The target is the phosphocarrier protein NPr, or a domain of it. Its site is a mostly helical surface with an adjoining loop, where nonpolar side chains lie among polar and charged ones.

Target sequence: MSESRRTCTIVNQRGLHARASAKFVNAVSVLPDGCSVRVAKDGNEAVGGSILGLMMLGAAKGDSVEIIVAGDETGTVLDRLCAMIDDGFGED

Starting nanobody: QLQLVESGGGLVQAGGSMRLSCAASGTGDVDILGWHRQAPGKQRELVAKIFLDWTKYDDSVKGRFTISRDNTKNTVYLQMNSLKVEDTAVYYCAATTDDSPGEEYWGQGTQVTVSS

Folding the sequences together gives this model.
């Protein structure tokens, strides 16, 4: 089982708030069963499937977060999750 | 809030095909849509989910069932081919919305019966 990591910068004005966190969780929910996702910021970590956990990281515009994917197809999964973050979750 | 209405269920012979529809109406943009099923005496289980252009299927239906959505109508479809008797169940549509994160909405269910 492999694990891959990638650092992404938050670009949307409101950061990792409830709606953005829900979009991230929804993306995780349709990944292959063999994948697990965690998000880290400043030494704290949240399960990628937890809206509240993600919000508790306190990631604001300009902050860096690390996306951690373990399991199958980690590169493809990272590409898709980081693209969502880079697009600002479709928000201004 | 959001209402989900399933349609398209009924009786079909094994080896046959059937298409289920789920129309969502109400407030909020629908974010994720999926189908679950519950056979008599069994737990409700996931059949398929769709989020954006990503899909996920239970192993038991891969290659036989296809989920799709029409964003202009807030409608999700489940195309079921090569039906087996073990596919007999009540099929439920489920959804979440952007404006109520974490809240799941369910339809009343539609019966699918596959006869041999």
């Amino acid at each position: 089982m492999s694990e891959s990591r990638r650092t992404c910068t938050i670009v949307n004005q409101r950061g990792l708030h409830a709606r953005a966190s829900a979009k991230f969780v929804n993306a995780v929910s349709v990944l292959p069963d063999g994948c697990s996702v965690r998000v880290a910021k400043d030494g704290n970590e949240a399960v990628g499937g937890s809206i509240l956990g993600l919000m508790m990281l306190g990631a604001a515009k300009g902050d860096s977060v690390e996306i951690i994917v373990a399991g199958d197809e980690t590169g493809t999964v990272l590409d898709r999750l980081c693209a969502m973050i880079d697009d600002g979750f479709g928000e201004d | 809030q959001l209402q989900l209405v399933e349609s398209g269920g009924g009786l079909v012979q094994a080896g046959g095909s059937m298409r289920l529809s789920c129309a969502a109406s109400g407030t909020g943009d629908v974010d994720i849509l999926g189908w679950h099923r519950q056979a008599p005496g069994k737990q409700r289980e996931l059949v398929a989910k769709i989020f954006l252009d990503w899909t996920k299927y239970d192993d038991s239906v891969k290659g036989r069932f296809t989920i799709s959505r029409d964003n202009t109508k807030n409608t999700v479809y489940l195309q079921m081919n090569s039906l087996k008797v073990e596919d007999t169940a009540v099929y439920y549509c489920a959804a979440t919305t952007d404006d109520s994160p974490g809240e799941e909405y369910w339809g009343q269910g539609t019966q699918v019966t596959v006869s041999s």

Residues are numbered sequentially along each chain, not by an antibody convention. All structures, and all judgements of whether a swap helps, harms or maintains binding, are computed rather than measured. Each step makes one swap in the best design so far, called the reference.

W54Q, in CDR2, scores above the starting design. The tryptophan lies against target Ala27, Val30, Leu31 and Arg80, whereas glutamine keeps only Val30 and Arg80. Lost packing does not explain a gain, although a flexible polar side chain may sit comfortably beside the arginine. This variant becomes the reference.

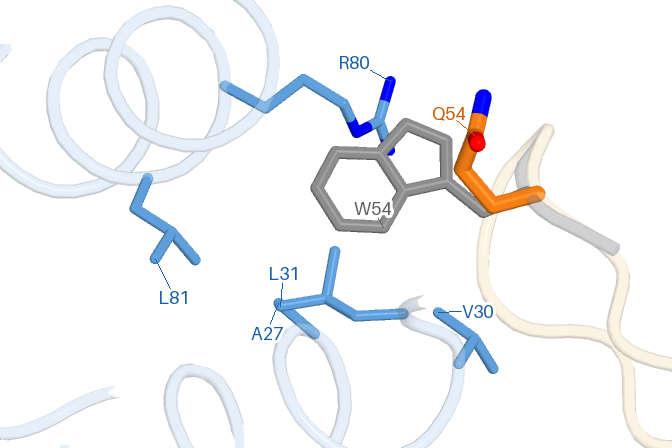
W54Q, with the old side chain in gray, the new one in orange, and target Ala27, Val30, Leu31 and Arg80 in blue. Each close-up shows one of several predicted models, with close polar atoms joined by dashes; only those that persist from model to model count as bonds in the text.

With D98N in CDR3, the modelled interaction gets much weaker. The aspartate rests against target Arg19, and the variant cannot be placed reliably on NPr. Asparagine is similar in size but neutral, which suggests that negative charge matters near this basic residue.

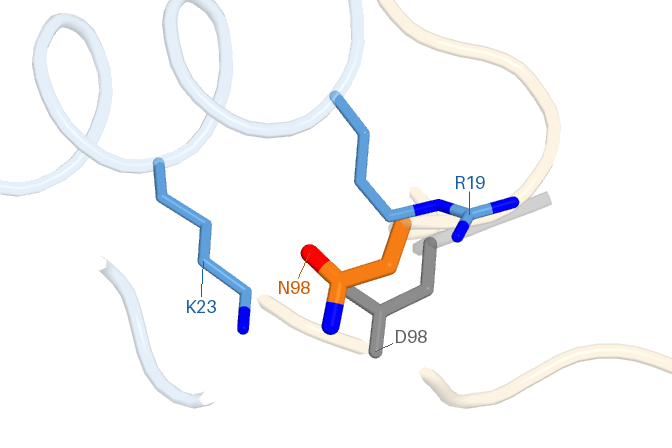
D98N beside target Arg19 and Lys23.

T96I, also in CDR3, is predicted to bind far worse. The threonine only grazes target Asn26, and isoleucine yields no dependable binding arrangement. A larger side chain without a hydroxyl may fit poorly beside the polar amide.

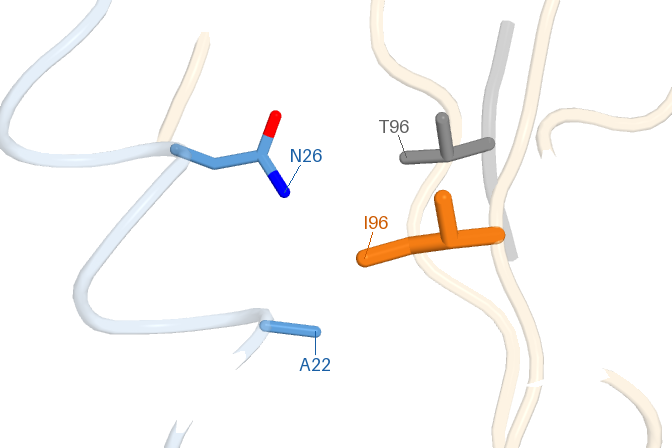
T96I with target Ala22 and Asn26.

The CDR1 swap D31S scores far below the reference. Binder Asp31 forms a salt bridge with target Lys23, which a neutral serine cannot supply. Loss of that pairing is a plausible cause, though the variant's position on the target is uncertain.

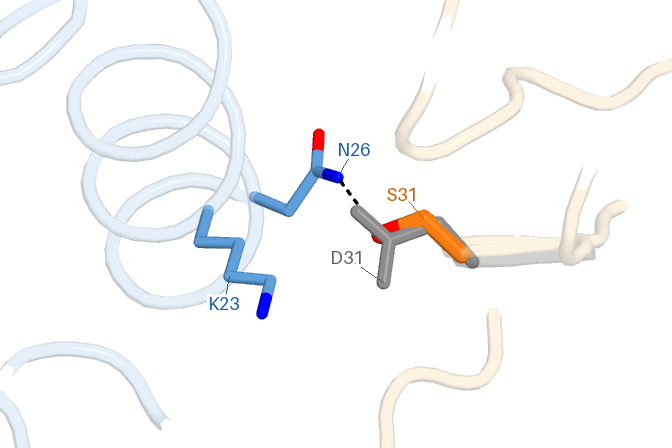
D31S near target Lys23 and Asn26.

G102L, in CDR3, leaves predicted binding about unchanged. Glycine makes only glancing contact with target Ala22 and Ile51, while leucine packs against both and against Ala18. Binder Pro101 shifts from target Ala18 to Ala22 and Lys23, and framework Asp59 comes close to the like-charged target Asp33. These changes may offset the added packing, and glycine is retained.

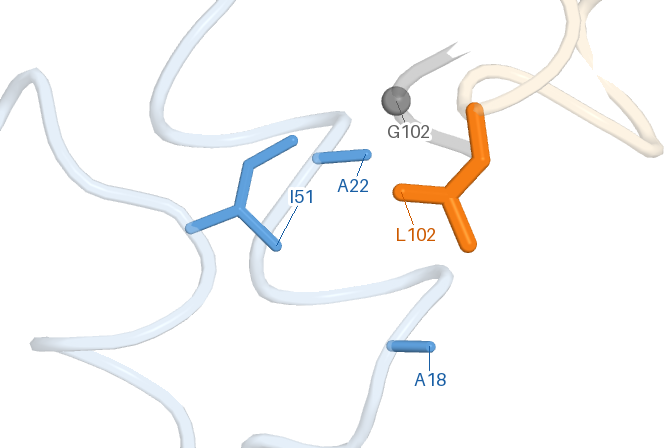
G102L among target Ala18, Ala22 and Ile51.

K56W, in CDR2, gives a far poorer predicted binder. The lysine lies along target Val30 and forms a salt bridge with Asp33 in the target's loop. Tryptophan removes the charge and adds a rigid, bulky ring, either of which could explain why no convincing complex emerges.

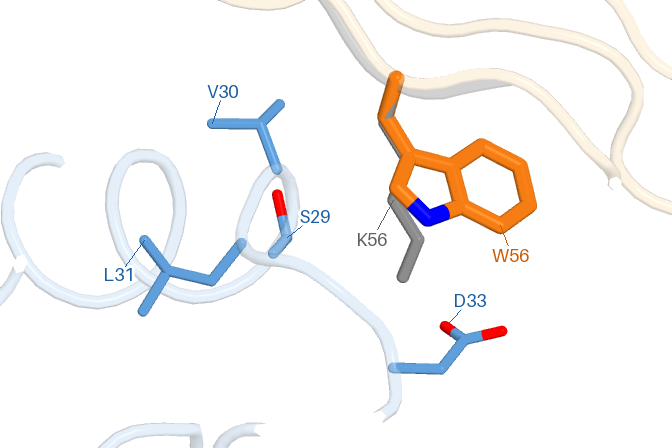
K56W laid onto the earlier design's pose, with target Ser29, Val30, Leu31 and Asp33.

After D99Y in CDR3, the design scores far below the reference. Binder Asp99 has no consistent contact with the target, and the variant has no reliable placement, so the contacts leave this result unexplained.

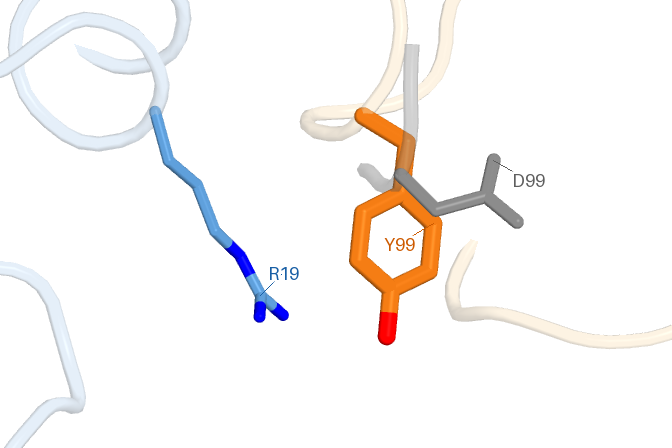
D99Y shown with target Arg19.

F51H, in CDR2, is predicted to bind much worse. The phenylalanine covers target Asn26, Ala27, Val30 and Met84, a largely nonpolar helical patch. Histidine keeps a ring but is smaller and more polar, probably a poor match for that surface, and how the variant would dock is unclear.

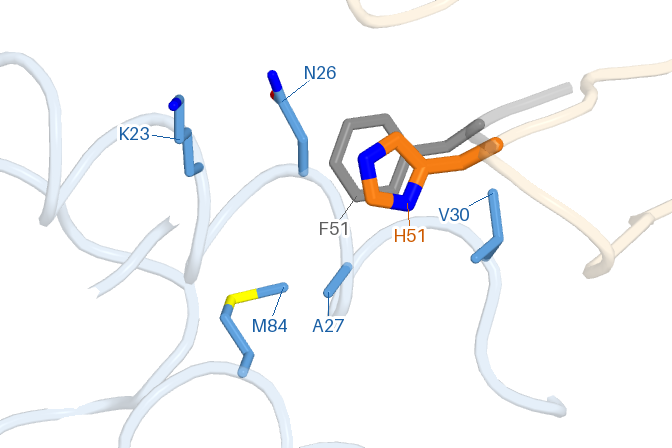
F51H facing target Asn26, Ala27, Val30 and Met84.

With I32A in CDR1, the modelled interaction gets much stronger. Alanine packs against target Asn26, as isoleucine does, and the new contacts appear elsewhere. Binder Lys49 now touches and hydrogen-bonds to target Ser29, while binder Thr96 gains a hydrogen bond to target Asn26. Trimming the side chain may let its neighbours settle closer to the helix. The reference now carries both W54Q and I32A.

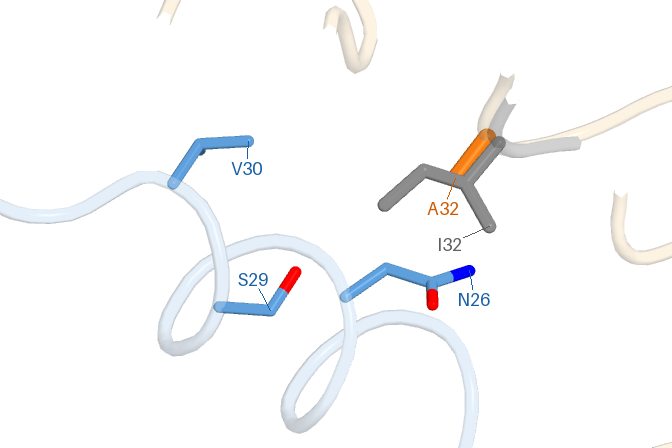
I32A with target Asn26, Ser29 and Val30.

F51V scores far below this new reference. Here the CDR2 phenylalanine spans target Lys23, Asn26, Ala27, Val30 and Met84, whereas the valine variant finds no well-defined position. Valine is nonpolar but short, so together with the histidine result this suggests that the patch needs both breadth and hydrophobicity.

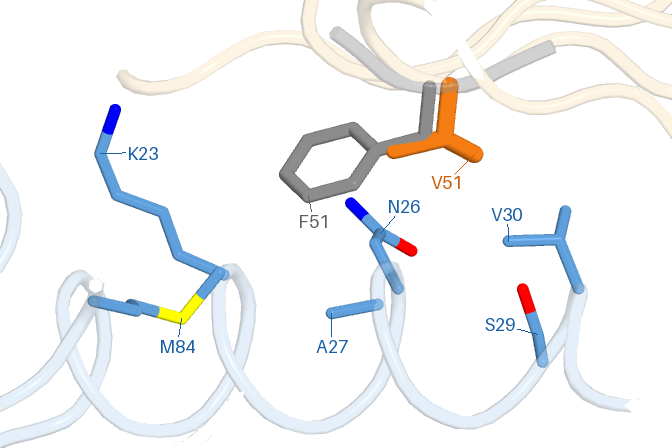
F51V opposite target Lys23, Asn26, Ala27, Val30 and Met84.

Q54W, which restores the original CDR2 residue, scores about level with the reference. Both side chains lie against target Val30 and Arg80, and tryptophan does not regain its starting contacts with target Ala27 and Leu31. The earlier advantage of glutamine thus seems to depend on the residue at binder position 32. Glutamine stays.

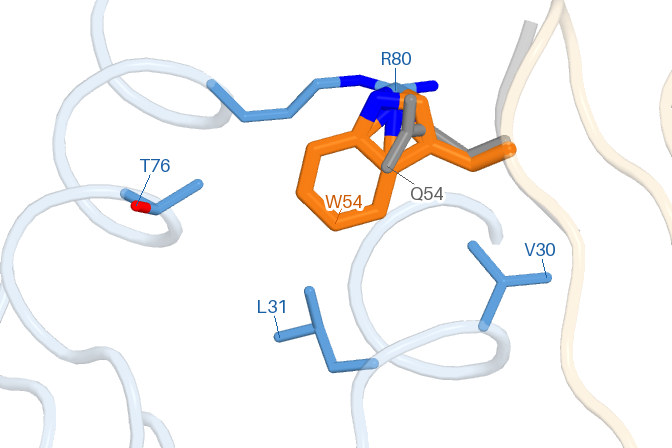
Q54W near target Val30, Leu31, Thr76 and Arg80.

The CDR3 swap P101D produces a much poorer predicted binder. Proline contacts target Ala18 and Arg19, but aspartate keeps only Ala18 and forms no salt bridge with the arginine despite its opposite charge. The proline ring may hold the loop in a shape that suits this helix.

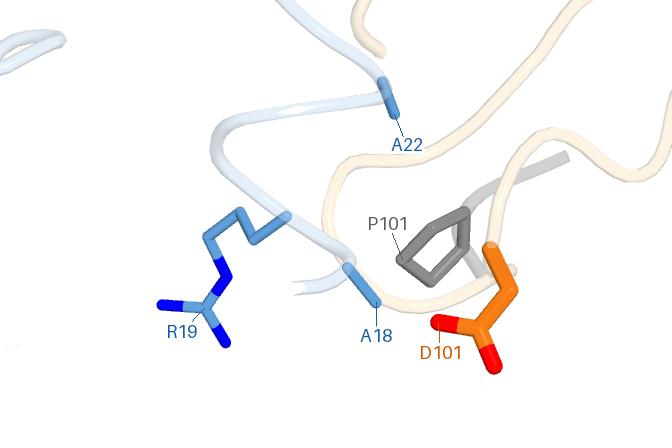
P101D beside target Ala18, Arg19 and Ala22.

D99Y, now made in the design containing I32A, is predicted to bind worse. The aspartate just brushes target Arg19, and tyrosine makes no lasting contact. The penalty is milder than before, but in neither background is there evidence that the ring finds a useful partner.

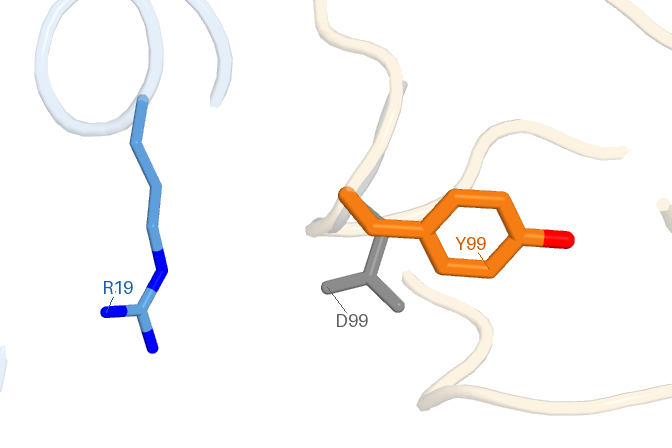
D99Y in the design containing I32A, with target Arg19.

K56Y makes the modelled interaction much weaker. Tyrosine preserves this CDR2 position's packing against target Val30 but replaces the salt bridge to target Asp33 with a hydrogen bond. The bridge between binder Asp31 and target Lys23 also disappears, suggesting that the ring disturbs the fit beyond its immediate surroundings.

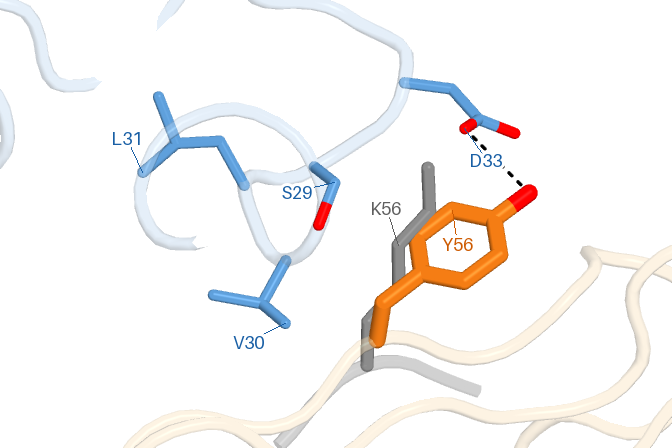
K56Y with target Ser29, Val30, Leu31 and Asp33.

P101I scores far below the reference. Like aspartate at this CDR3 position, isoleucine retains target Ala18 and loses Arg19. Since a charged and a nonpolar replacement behave alike, the shape or backbone constraint of proline is probably what counts.

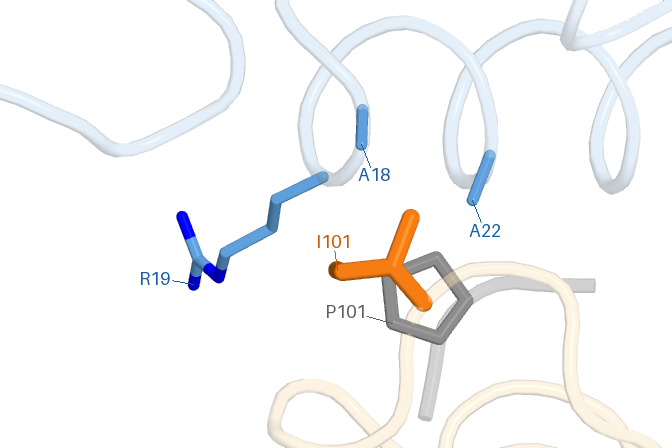
P101I next to target Ala18, Arg19 and Ala22.

Q54Y, in CDR2, is a poorer predicted binder than the reference. Tyrosine meets the same target residues as glutamine, Val30 and Arg80, so the contacts do not account for the drop. Nor does bulk alone, because tryptophan is tolerated in the same background.

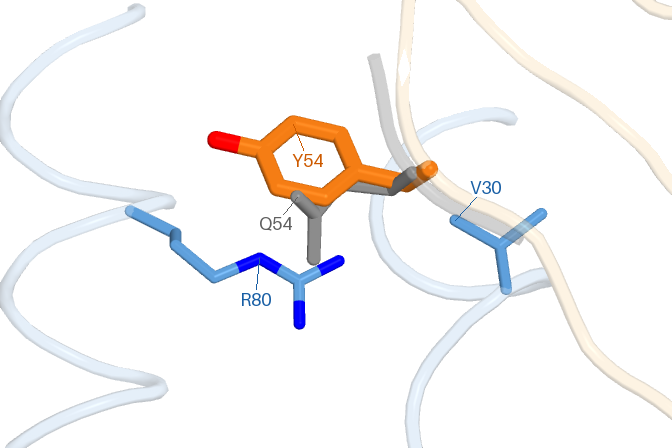
Q54Y alongside target Val30 and Arg80.

With K56V, the design is predicted to bind worse. Valine still touches target Val30 but cannot pair with target Asp33. Every replacement tried at this CDR2 position removes the positive charge and scores lower, and the steeper falls with aromatic rings may reflect an added cost of bulk.

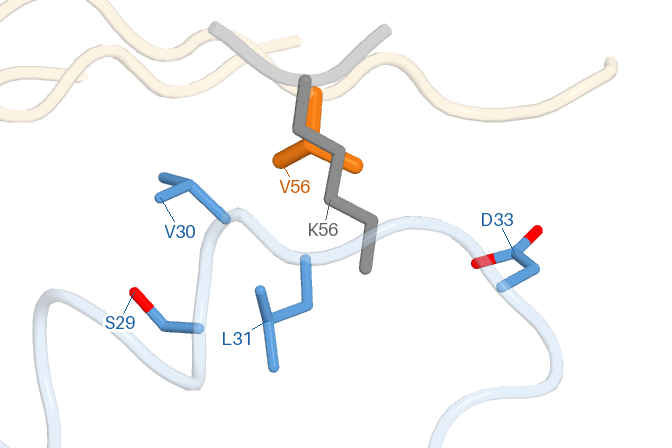
K56V near target Ser29, Val30, Leu31 and Asp33.

D99S, in CDR3, scores about the same as the reference. Serine gives up the aspartate's marginal contact with target Arg19 and forms no stable one of its own. Charge appears dispensable here, which points to the size or character of tyrosine as its drawback. The swap is not carried forward.

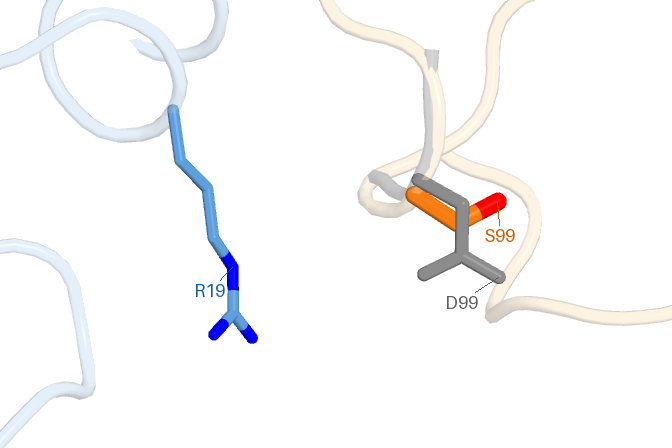
D99S shown with target Arg19.

The best design overall combines W54Q and I32A. It is predicted to bind far better than the starting nanobody, with moderate confidence in the modelled interface.

Final sequence: QLQLVESGGGLVQAGGSMRLSCAASGTGDVDALGWHRQAPGKQRELVAKIFLDQTKYDDSVKGRFTISRDNTKNTVYLQMNSLKVEDTAVYYCAATTDDSPGEEYWGQGTQVTVSS

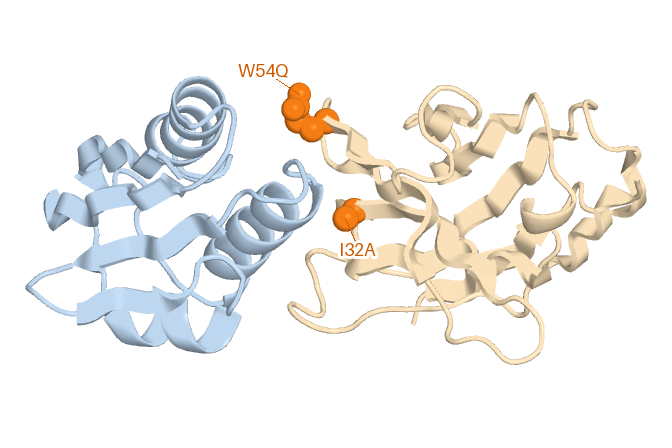
The whole final complex, with the target in pale blue, the binder in pale orange, and the side chains changed by I32A and W54Q as orange spheres.

For this target, the predictions favor a broad nonpolar ring, binder Phe51, over target Ala27, Val30 and Met84, flanked by complementary charges. On one side, binder Lys56 pairs with target Asp33. On the other, binder Asp31 and Asp98 pair with target Lys23, and Asp98 also makes a backbone hydrogen bond with target Arg19. Proline is preferred at binder position 101, against target Ala18 and Arg19. A small side chain is favored at binder position 32, where alanine is accompanied by hydrogen bonds from binder Lys49 and Thr96 to target Ser29 and Asn26, respectively.

Elsewhere the binder has more latitude: position 54 accepts glutamine or tryptophan once Ala32 is present, position 99 accepts serine, and leucine at 102 brings no clear gain in the background tested. The predictions argue against neutralizing binder positions 31, 56 or 98, making 51 smaller or more polar, replacing Pro101, putting isoleucine at 96, or placing tyrosine at 54 or 99.